# Designing a minibinder for an S4 domain

How can a helical binder cover exposed strands where greasy side chains lie among charged and polar ones? Burying hydrocarbon is generally favorable, but a polar group stripped of water needs a new partner. This site, on an RNA-binding S4 domain-containing protein from Aestuariivirga, poses that problem for a 64-residue minibinder.

Target sequence: MDKWLVYARFVKHRSTATELVENGLVRLNSQRITKPAHALKPGDILTLNLPREVRVIRVLGEAEKRGPATQAQQLYEDLAPQPSHASAPENLGA

Starting binder: QNHREEEEEIVKILLDNFEDIARRRKSGAEAARLIKKMQRAYKEFRAGKRSAKWFYKLFYKYLQ

Predicted starting complex, target first:
Amino acid sequence: MDKWLVYARFVKHRSTATELVENGLVRLNSQRITKPAHALKPGDILTLNLPREVRVIRVLGEAEKRGPATQAQQLYEDLAPQPSHASAPENLGA
Amino acid sequence: QNHREEEEEIVKILLDNFEDIARRRKSGAEAARLIKKMQRAYKEFRAGKRSAKWFYKLFYKYLQ
Repeated sequence: MDKWLVYARFVKHRSTATELVENGLVRLNSQRITKPAHALKPGDILTLNLPREVRVIRVLGEAEKRGPATQAQQLYEDLAPQPSHASAPENLGA
Repeated sequence: QNHREEEEEIVKILLDNFEDIARRRKSGAEAARLIKKMQRAYKEFRAGKRSAKWFYKLFYKYLQ
């Protein structure tokens, strides 16, 4: 779990991910989890109580390293409405 | 699995998680009030009166 949060770019450092989990700020499906090494699988739903926002995401995949942001975004699906559903591109909304 | 079953699963998970998150982010009195509002919102969703998307927006609004 803790490494996955870094690879998906929810936190920058593994120590931050470990603290988040140990402080009970991550929920897996309907359950609080506190073990940083807790396994994740595709289809799991995470609720992340972050300092500035709450995130709700579905795990789509695993990684072995922290790649670029575009690869990180492939690791999860955002399950709740965000300010935009597809970033307004250079065109005025279409 | 159909989109409706997925939405029901997500909404239930949000409801199940709401109290713990609200009590961490809000004062005790505000959290208690918001928990009751979220429970009522869930009943309206289950009754078919409101969409899953409406429920998601409320969840985030209350946890700001």

All structures and binding outcomes here are computed predictions, not measurements. Each candidate carries one binder substitution and is compared with the reference, the best design so far. Only improvements are carried forward.

## I13K

Binder Ile13, in helix 1, rests against target Asn29 and Ile45. Is I13K expected to retain less affinity than the reference?

Prediction: Yes, far less. No reliable bound arrangement emerges, perhaps because a charge suits this snug contact poorly.

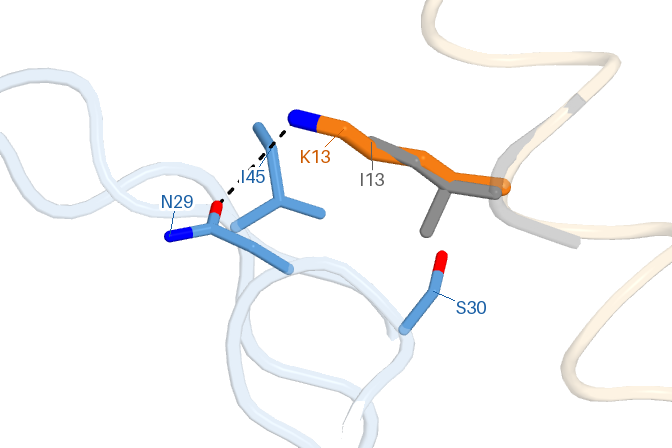
I13K, with the old side chain gray, the new one orange, and target Asn29, Ser30 and Ile45 blue. Here and below, any dashes link polar atoms that lie close in one sampled model; the discussion ignores those that don't recur across predictions.

## K53Q

Binder Lys53, in helix 3, has no steady target partner. Is K53Q predicted to strengthen or weaken binding?

Prediction: Neither; binding stays about the same. Glutamine only grazes target Pro81 and Gln82, suggesting a peripheral position. Lysine stays.

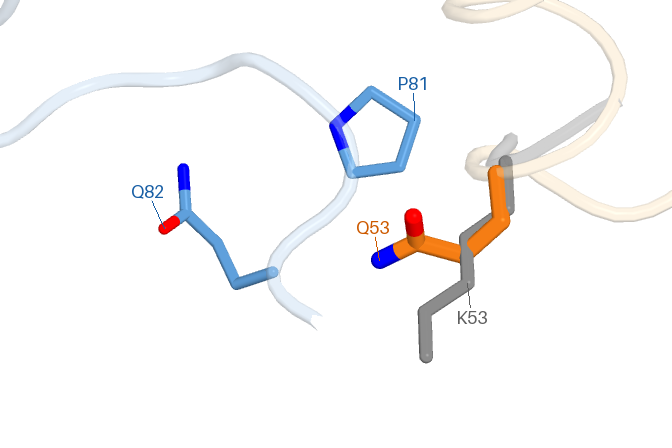
K53Q with target Pro81 and Gln82.

## Y56E

Binder Tyr56, in helix 3, leans on target Ala80. How should Y56E rank against the reference?

Prediction: Far below it. The binder cannot be placed with confidence. A carboxylate probably makes a poor replacement for the ring at this nonpolar contact.

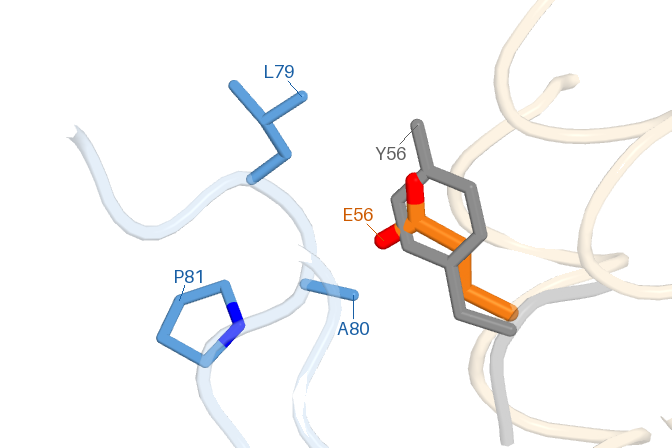
Y56E with target Leu79, Ala80 and Pro81.

## R25F

Binder Arg25, in helix 1, hydrogen-bonds to target Asn49 and the Leu50 backbone while lying against Asn49 and Val54. Is R25F expected to retain less affinity than the reference?

Prediction: Yes, much less. No convincing complex forms, plausibly because phenylalanine's side chain cannot supply those hydrogen bonds.

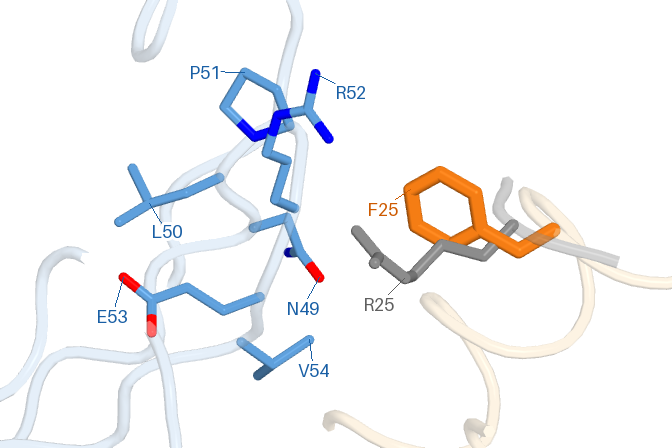
R25F with target Asn49, Leu50 and Val54.

## R25V

Valine replaces the same arginine beside target Asn49, Leu50 and Val54. Is R25V predicted to strengthen or weaken binding?

Prediction: It weakens binding greatly, leaving the binder's placement uncertain. Short, nonpolar valine likely lacks both the reach and the bonding chemistry.

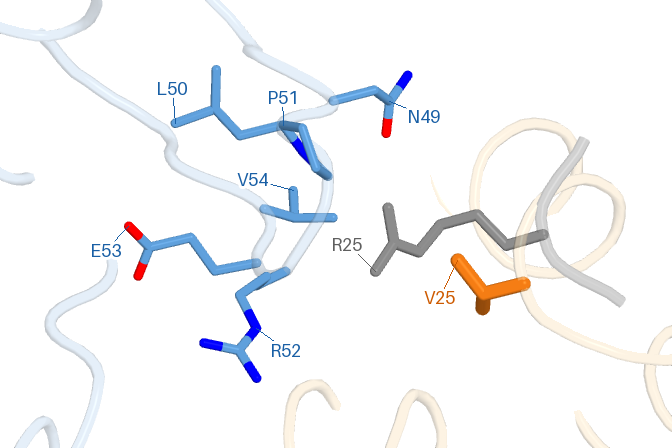
R25V with target Asn49, Leu50 and Val54.

## R25Y

Tyrosine puts a hydroxyl-bearing ring where binder Arg25 bonds to target Asn49 and Leu50. How should R25Y rank against the reference?

Prediction: Far below it, with no dependable binding geometry. The rigid ring may be unable to aim its hydroxyl at arginine's partners.

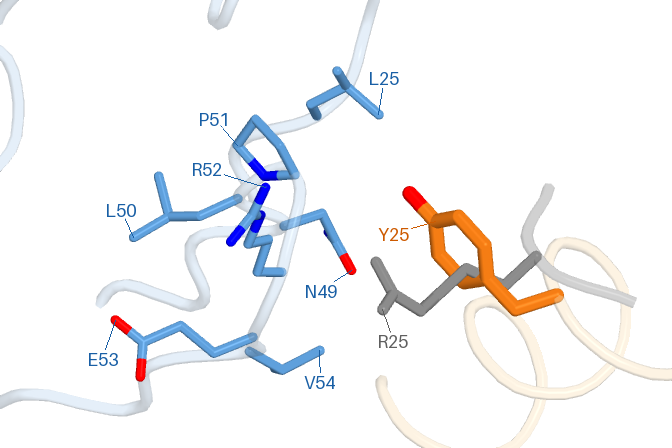
R25Y with target Leu25, Asn49, Leu50 and Val54.

## I13T

Threonine keeps the branching of binder Ile13, which contacts target Asn29 and Ile45. Is I13T expected to retain less affinity than the reference?

Prediction: Yes, far less. Threonine merely brushes target Ser30 and Thr47. Despite added packing elsewhere, binder Asp16 loses target Ser30, and binder Asn17 loses its bond to the target Asn29 backbone. Isoleucine may help seat these neighbors.

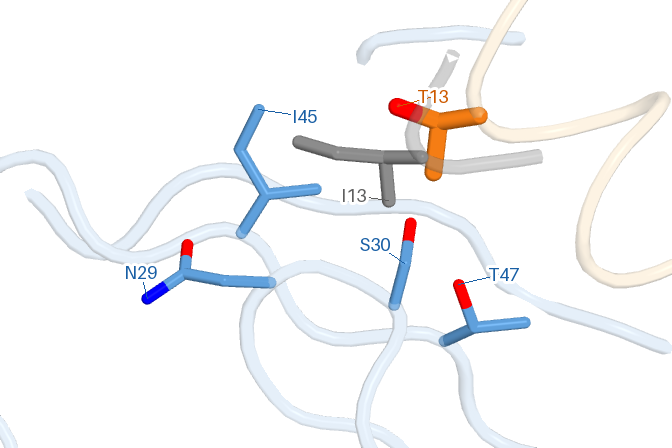
I13T with target Asn29, Ser30, Ile45 and Thr47.

## R25N

Asparagine offers a short amide where binder Arg25 reaches target Asn49, Leu50 and Val54. Is R25N predicted to strengthen or weaken binding?

Prediction: It weakens binding. Asparagine keeps a hydrogen bond to target Asn49 but loses arginine's packing and backbone bond. The surviving bond may explain why it costs less than phenylalanine, valine or tyrosine.

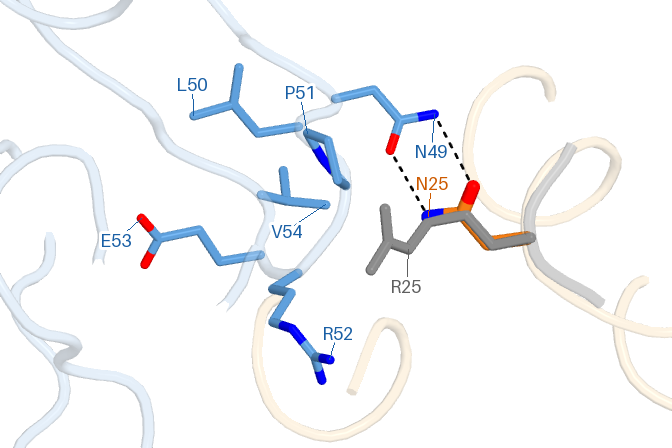
R25N with target Asn49, Leu50 and Val54.

## D20V

Binder Asp20, in helix 1, forms salt bridges with target Arg27 and Arg32. How should D20V rank against the reference?

Prediction: Far below it. Valine touches target Arg27, but the salt bridges vanish. This positive patch apparently favors an opposite charge over hydrocarbon.

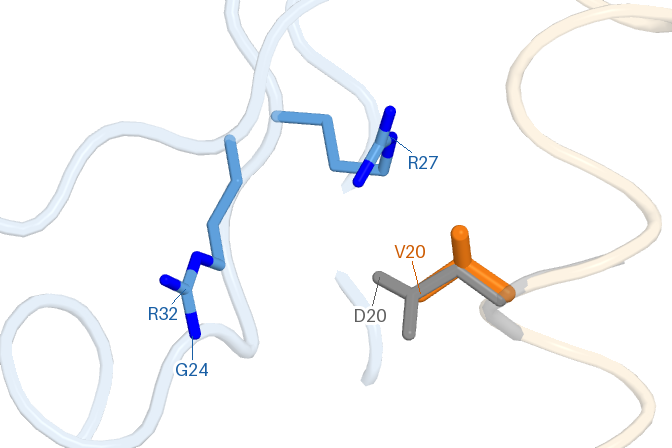
D20V with target Gly24, Arg27 and Arg32.

## L14S

Binder Leu14, in helix 1, sits against target Val56. Is L14S expected to retain less affinity than the reference?

Prediction: Yes, much less. Serine scarcely reaches that valine, and binder Phe59 loses contact with target Val54. A small polar residue probably leaves this hydrophobic strand poorly covered.

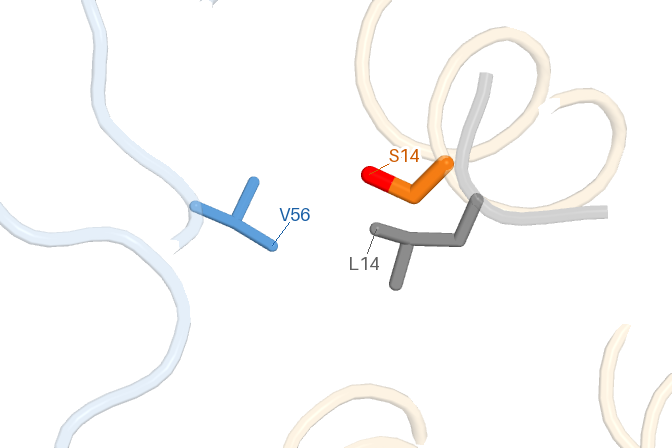
L14S with target Val56.

## I13M

Flexible, nonpolar methionine replaces binder Ile13 against target Asn29 and Ile45. Is I13M predicted to strengthen or weaken binding?

Prediction: It weakens binding greatly. Methionine keeps both partners, and contacts appear elsewhere, but the neighboring hydrogen bonds to target Ser30 and the Asn29 backbone disappear, as with threonine. Shape seems to matter beyond hydrophobicity.

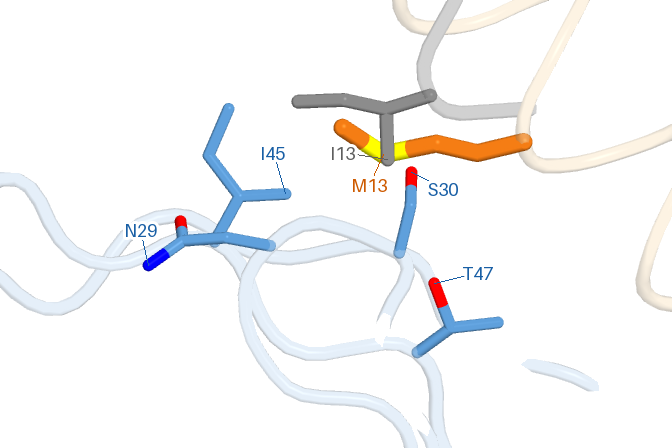
I13M with target Asn29, Ser30, Ile45 and Thr47.

## D16V

Binder Asp16, in helix 1, touches and hydrogen-bonds to target Ser30. How should D16V rank against the reference?

Prediction: Below it. Valine still meets this loop serine but cannot hydrogen-bond to it, which likely accounts for the decline.

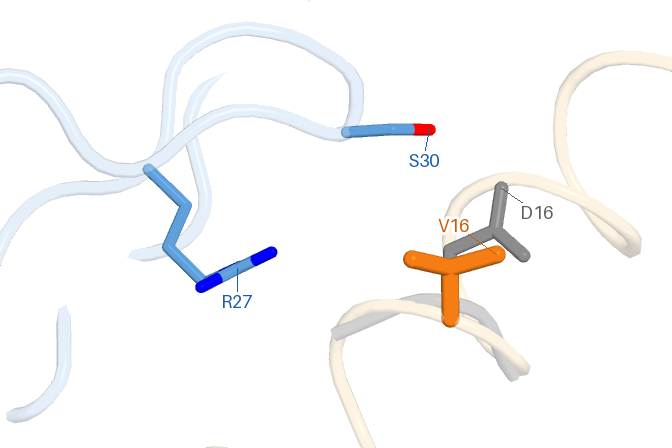
D16V with target Arg27 and Ser30.

## N17I

Binder Asn17, in helix 1, lies against target Arg27 and hydrogen-bonds to it, Thr47 and the Asn29 backbone. Is N17I expected to retain less affinity than the reference?

Prediction: Yes, far less. Isoleucine contacts target Arg27 and Thr47 without those bonds, and binder Ile13 and Asp16 lose target Asn29 and Ser30, respectively. The amide, both donor and acceptor, probably organizes this region.

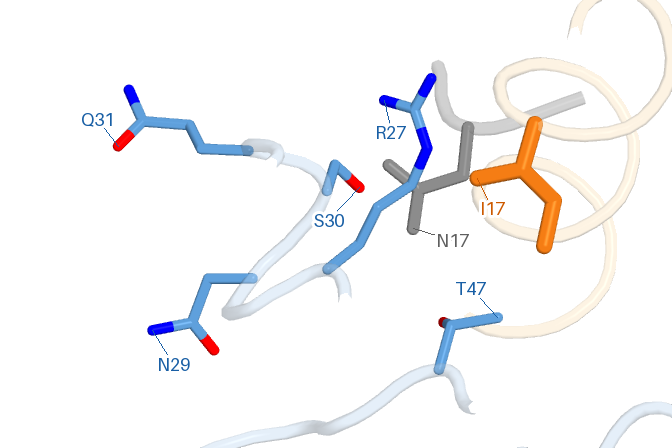
N17I with target Arg27, Asn29, Ser30 and Thr47.

## R25K

Lysine preserves the charge of binder Arg25, the partner of target Asn49, Leu50 and Val54. Is R25K predicted to strengthen or weaken binding?

Prediction: It weakens binding sharply, and no trustworthy complex emerges. Charge alone appears insufficient: arginine's flat guanidinium group offers a hydrogen-bonding geometry that lysine's amine lacks.

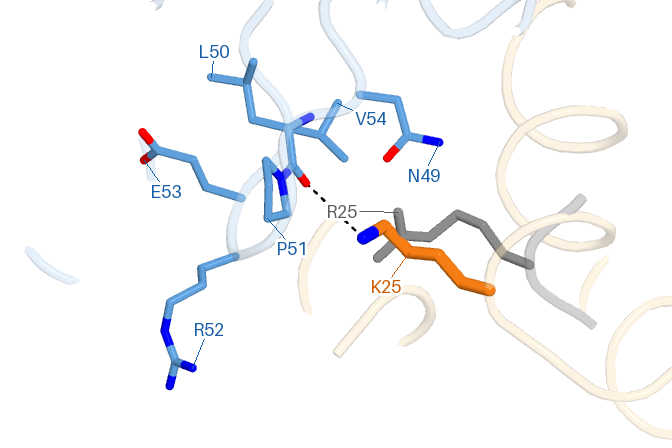
R25K with target Asn49, Leu50 and Val54.

## I10V

Binder Ile10, in helix 1, meets target Leu79. How should I10V, one carbon smaller, rank against the reference?

Prediction: Far below it. Valine keeps that contact, but binder Ile21 loses target Arg27 and Thr47, and binder Phe59 loses target Val56. The binder may shift, though the local contacts do not explain so large a drop.

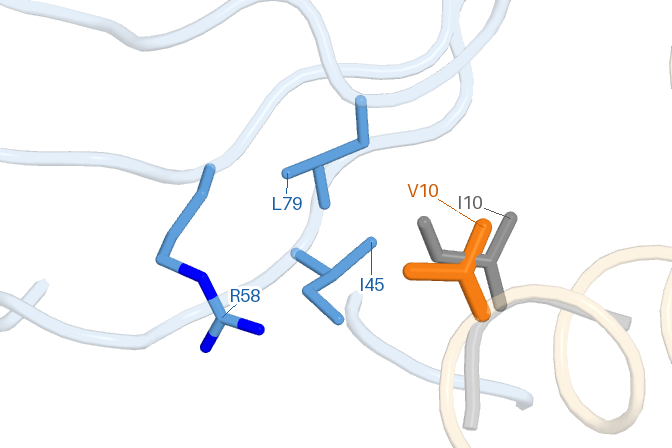
I10V with target Ile45, Arg58 and Leu79.

## E9R

Binder Glu9, in helix 1, makes no consistent target contact. Is E9R expected to retain less affinity than the reference?

Prediction: No, it holds more. Arginine hydrogen-bonds to the backbone of target Gly43, in a loop. This added bond may outweigh repulsion from nearby target Arg58. The candidate becomes the reference.

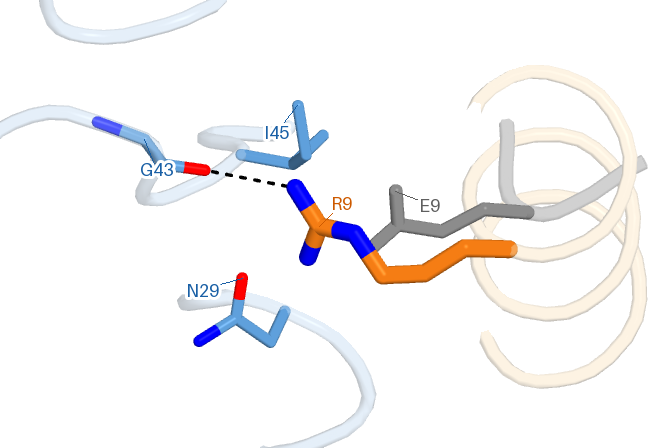
E9R with target Asn29, Gly43 and Ile45.

## R9F

Binder Arg9 now bonds to the target Gly43 backbone and lies near target Arg58. Is R9F predicted to strengthen or weaken binding?

Prediction: It weakens binding. Phenylalanine only skims target Ile45. Losing the hydrogen bond seems to cost more than removing the like charge saves, so arginine stays.

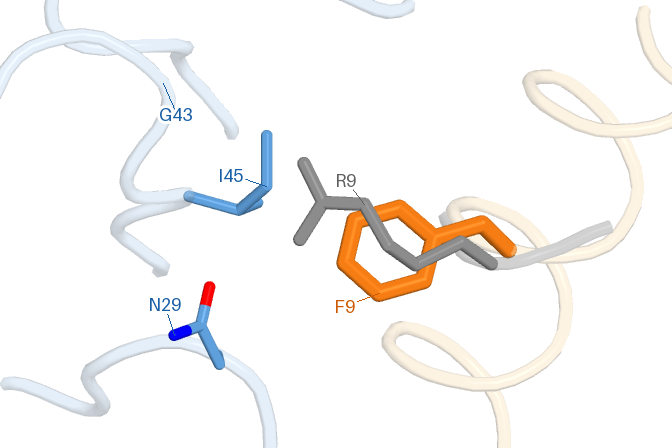
R9F with target Asn29, Gly43 and Ile45.

## Y60L

In the reference, binder Tyr60 in helix 3 rests on target Val56 and Ala80 and hydrogen-bonds to the Val56 backbone. How should Y60L rank against it?

Prediction: Above it. Leucine contacts target Val54 and Ala80, while binder Phe59 gains target Thr47. A better nonpolar fit may outweigh the lost bond. This candidate becomes the reference.

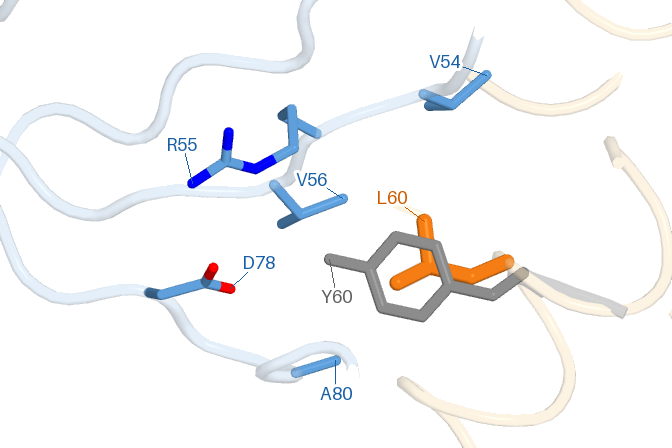
Y60L with target Val54, Val56 and Ala80.

## The resulting design

The best design carries E9R and Y60L and is predicted to bind far better than the starting binder, with a confidently modelled interface.

Final binder: QNHREEEERIVKILLDNFEDIARRRKSGAEAARLIKKMQRAYKEFRAGKRSAKWFYKLFLKYLQ

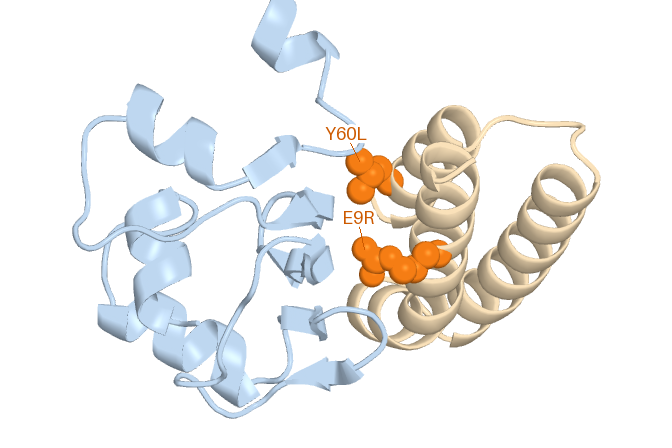
The final complex, with the target pale blue, the binder pale orange, and the E9R and Y60L side chains as orange spheres.

## What this target wants

Along binder helix 1, the predictions favor specific polar partners: Asp16 for target Ser30, the Asn17 amide for target Arg27, Asn29 and Thr47, and acidic Asp20 for target Arg27. Arginine is preferred at binder position 9, reaching the target Gly43 backbone, and at position 25, reaching target Asn49 and the Leu50 backbone.

They also favor closely fitted hydrophobic side chains. Binder Ile10, Ile13 and Leu14 together cover target Ile45, Val56 and Leu79. In helix 3, binder Tyr56 meets target Leu79, and leucine suits position 60 better than tyrosine. Binder Glu6, Ile21, Arg24, Phe59 and Leu63 also make contacts, but no substitution tests them.

The predictions argue against replacing helix 1's polar partners with hydrocarbon, or putting the tested charged or small polar residues at packing positions. Even conservative substitutions deserve caution, since I10V, I13M and R25K each bring a large predicted loss of binding.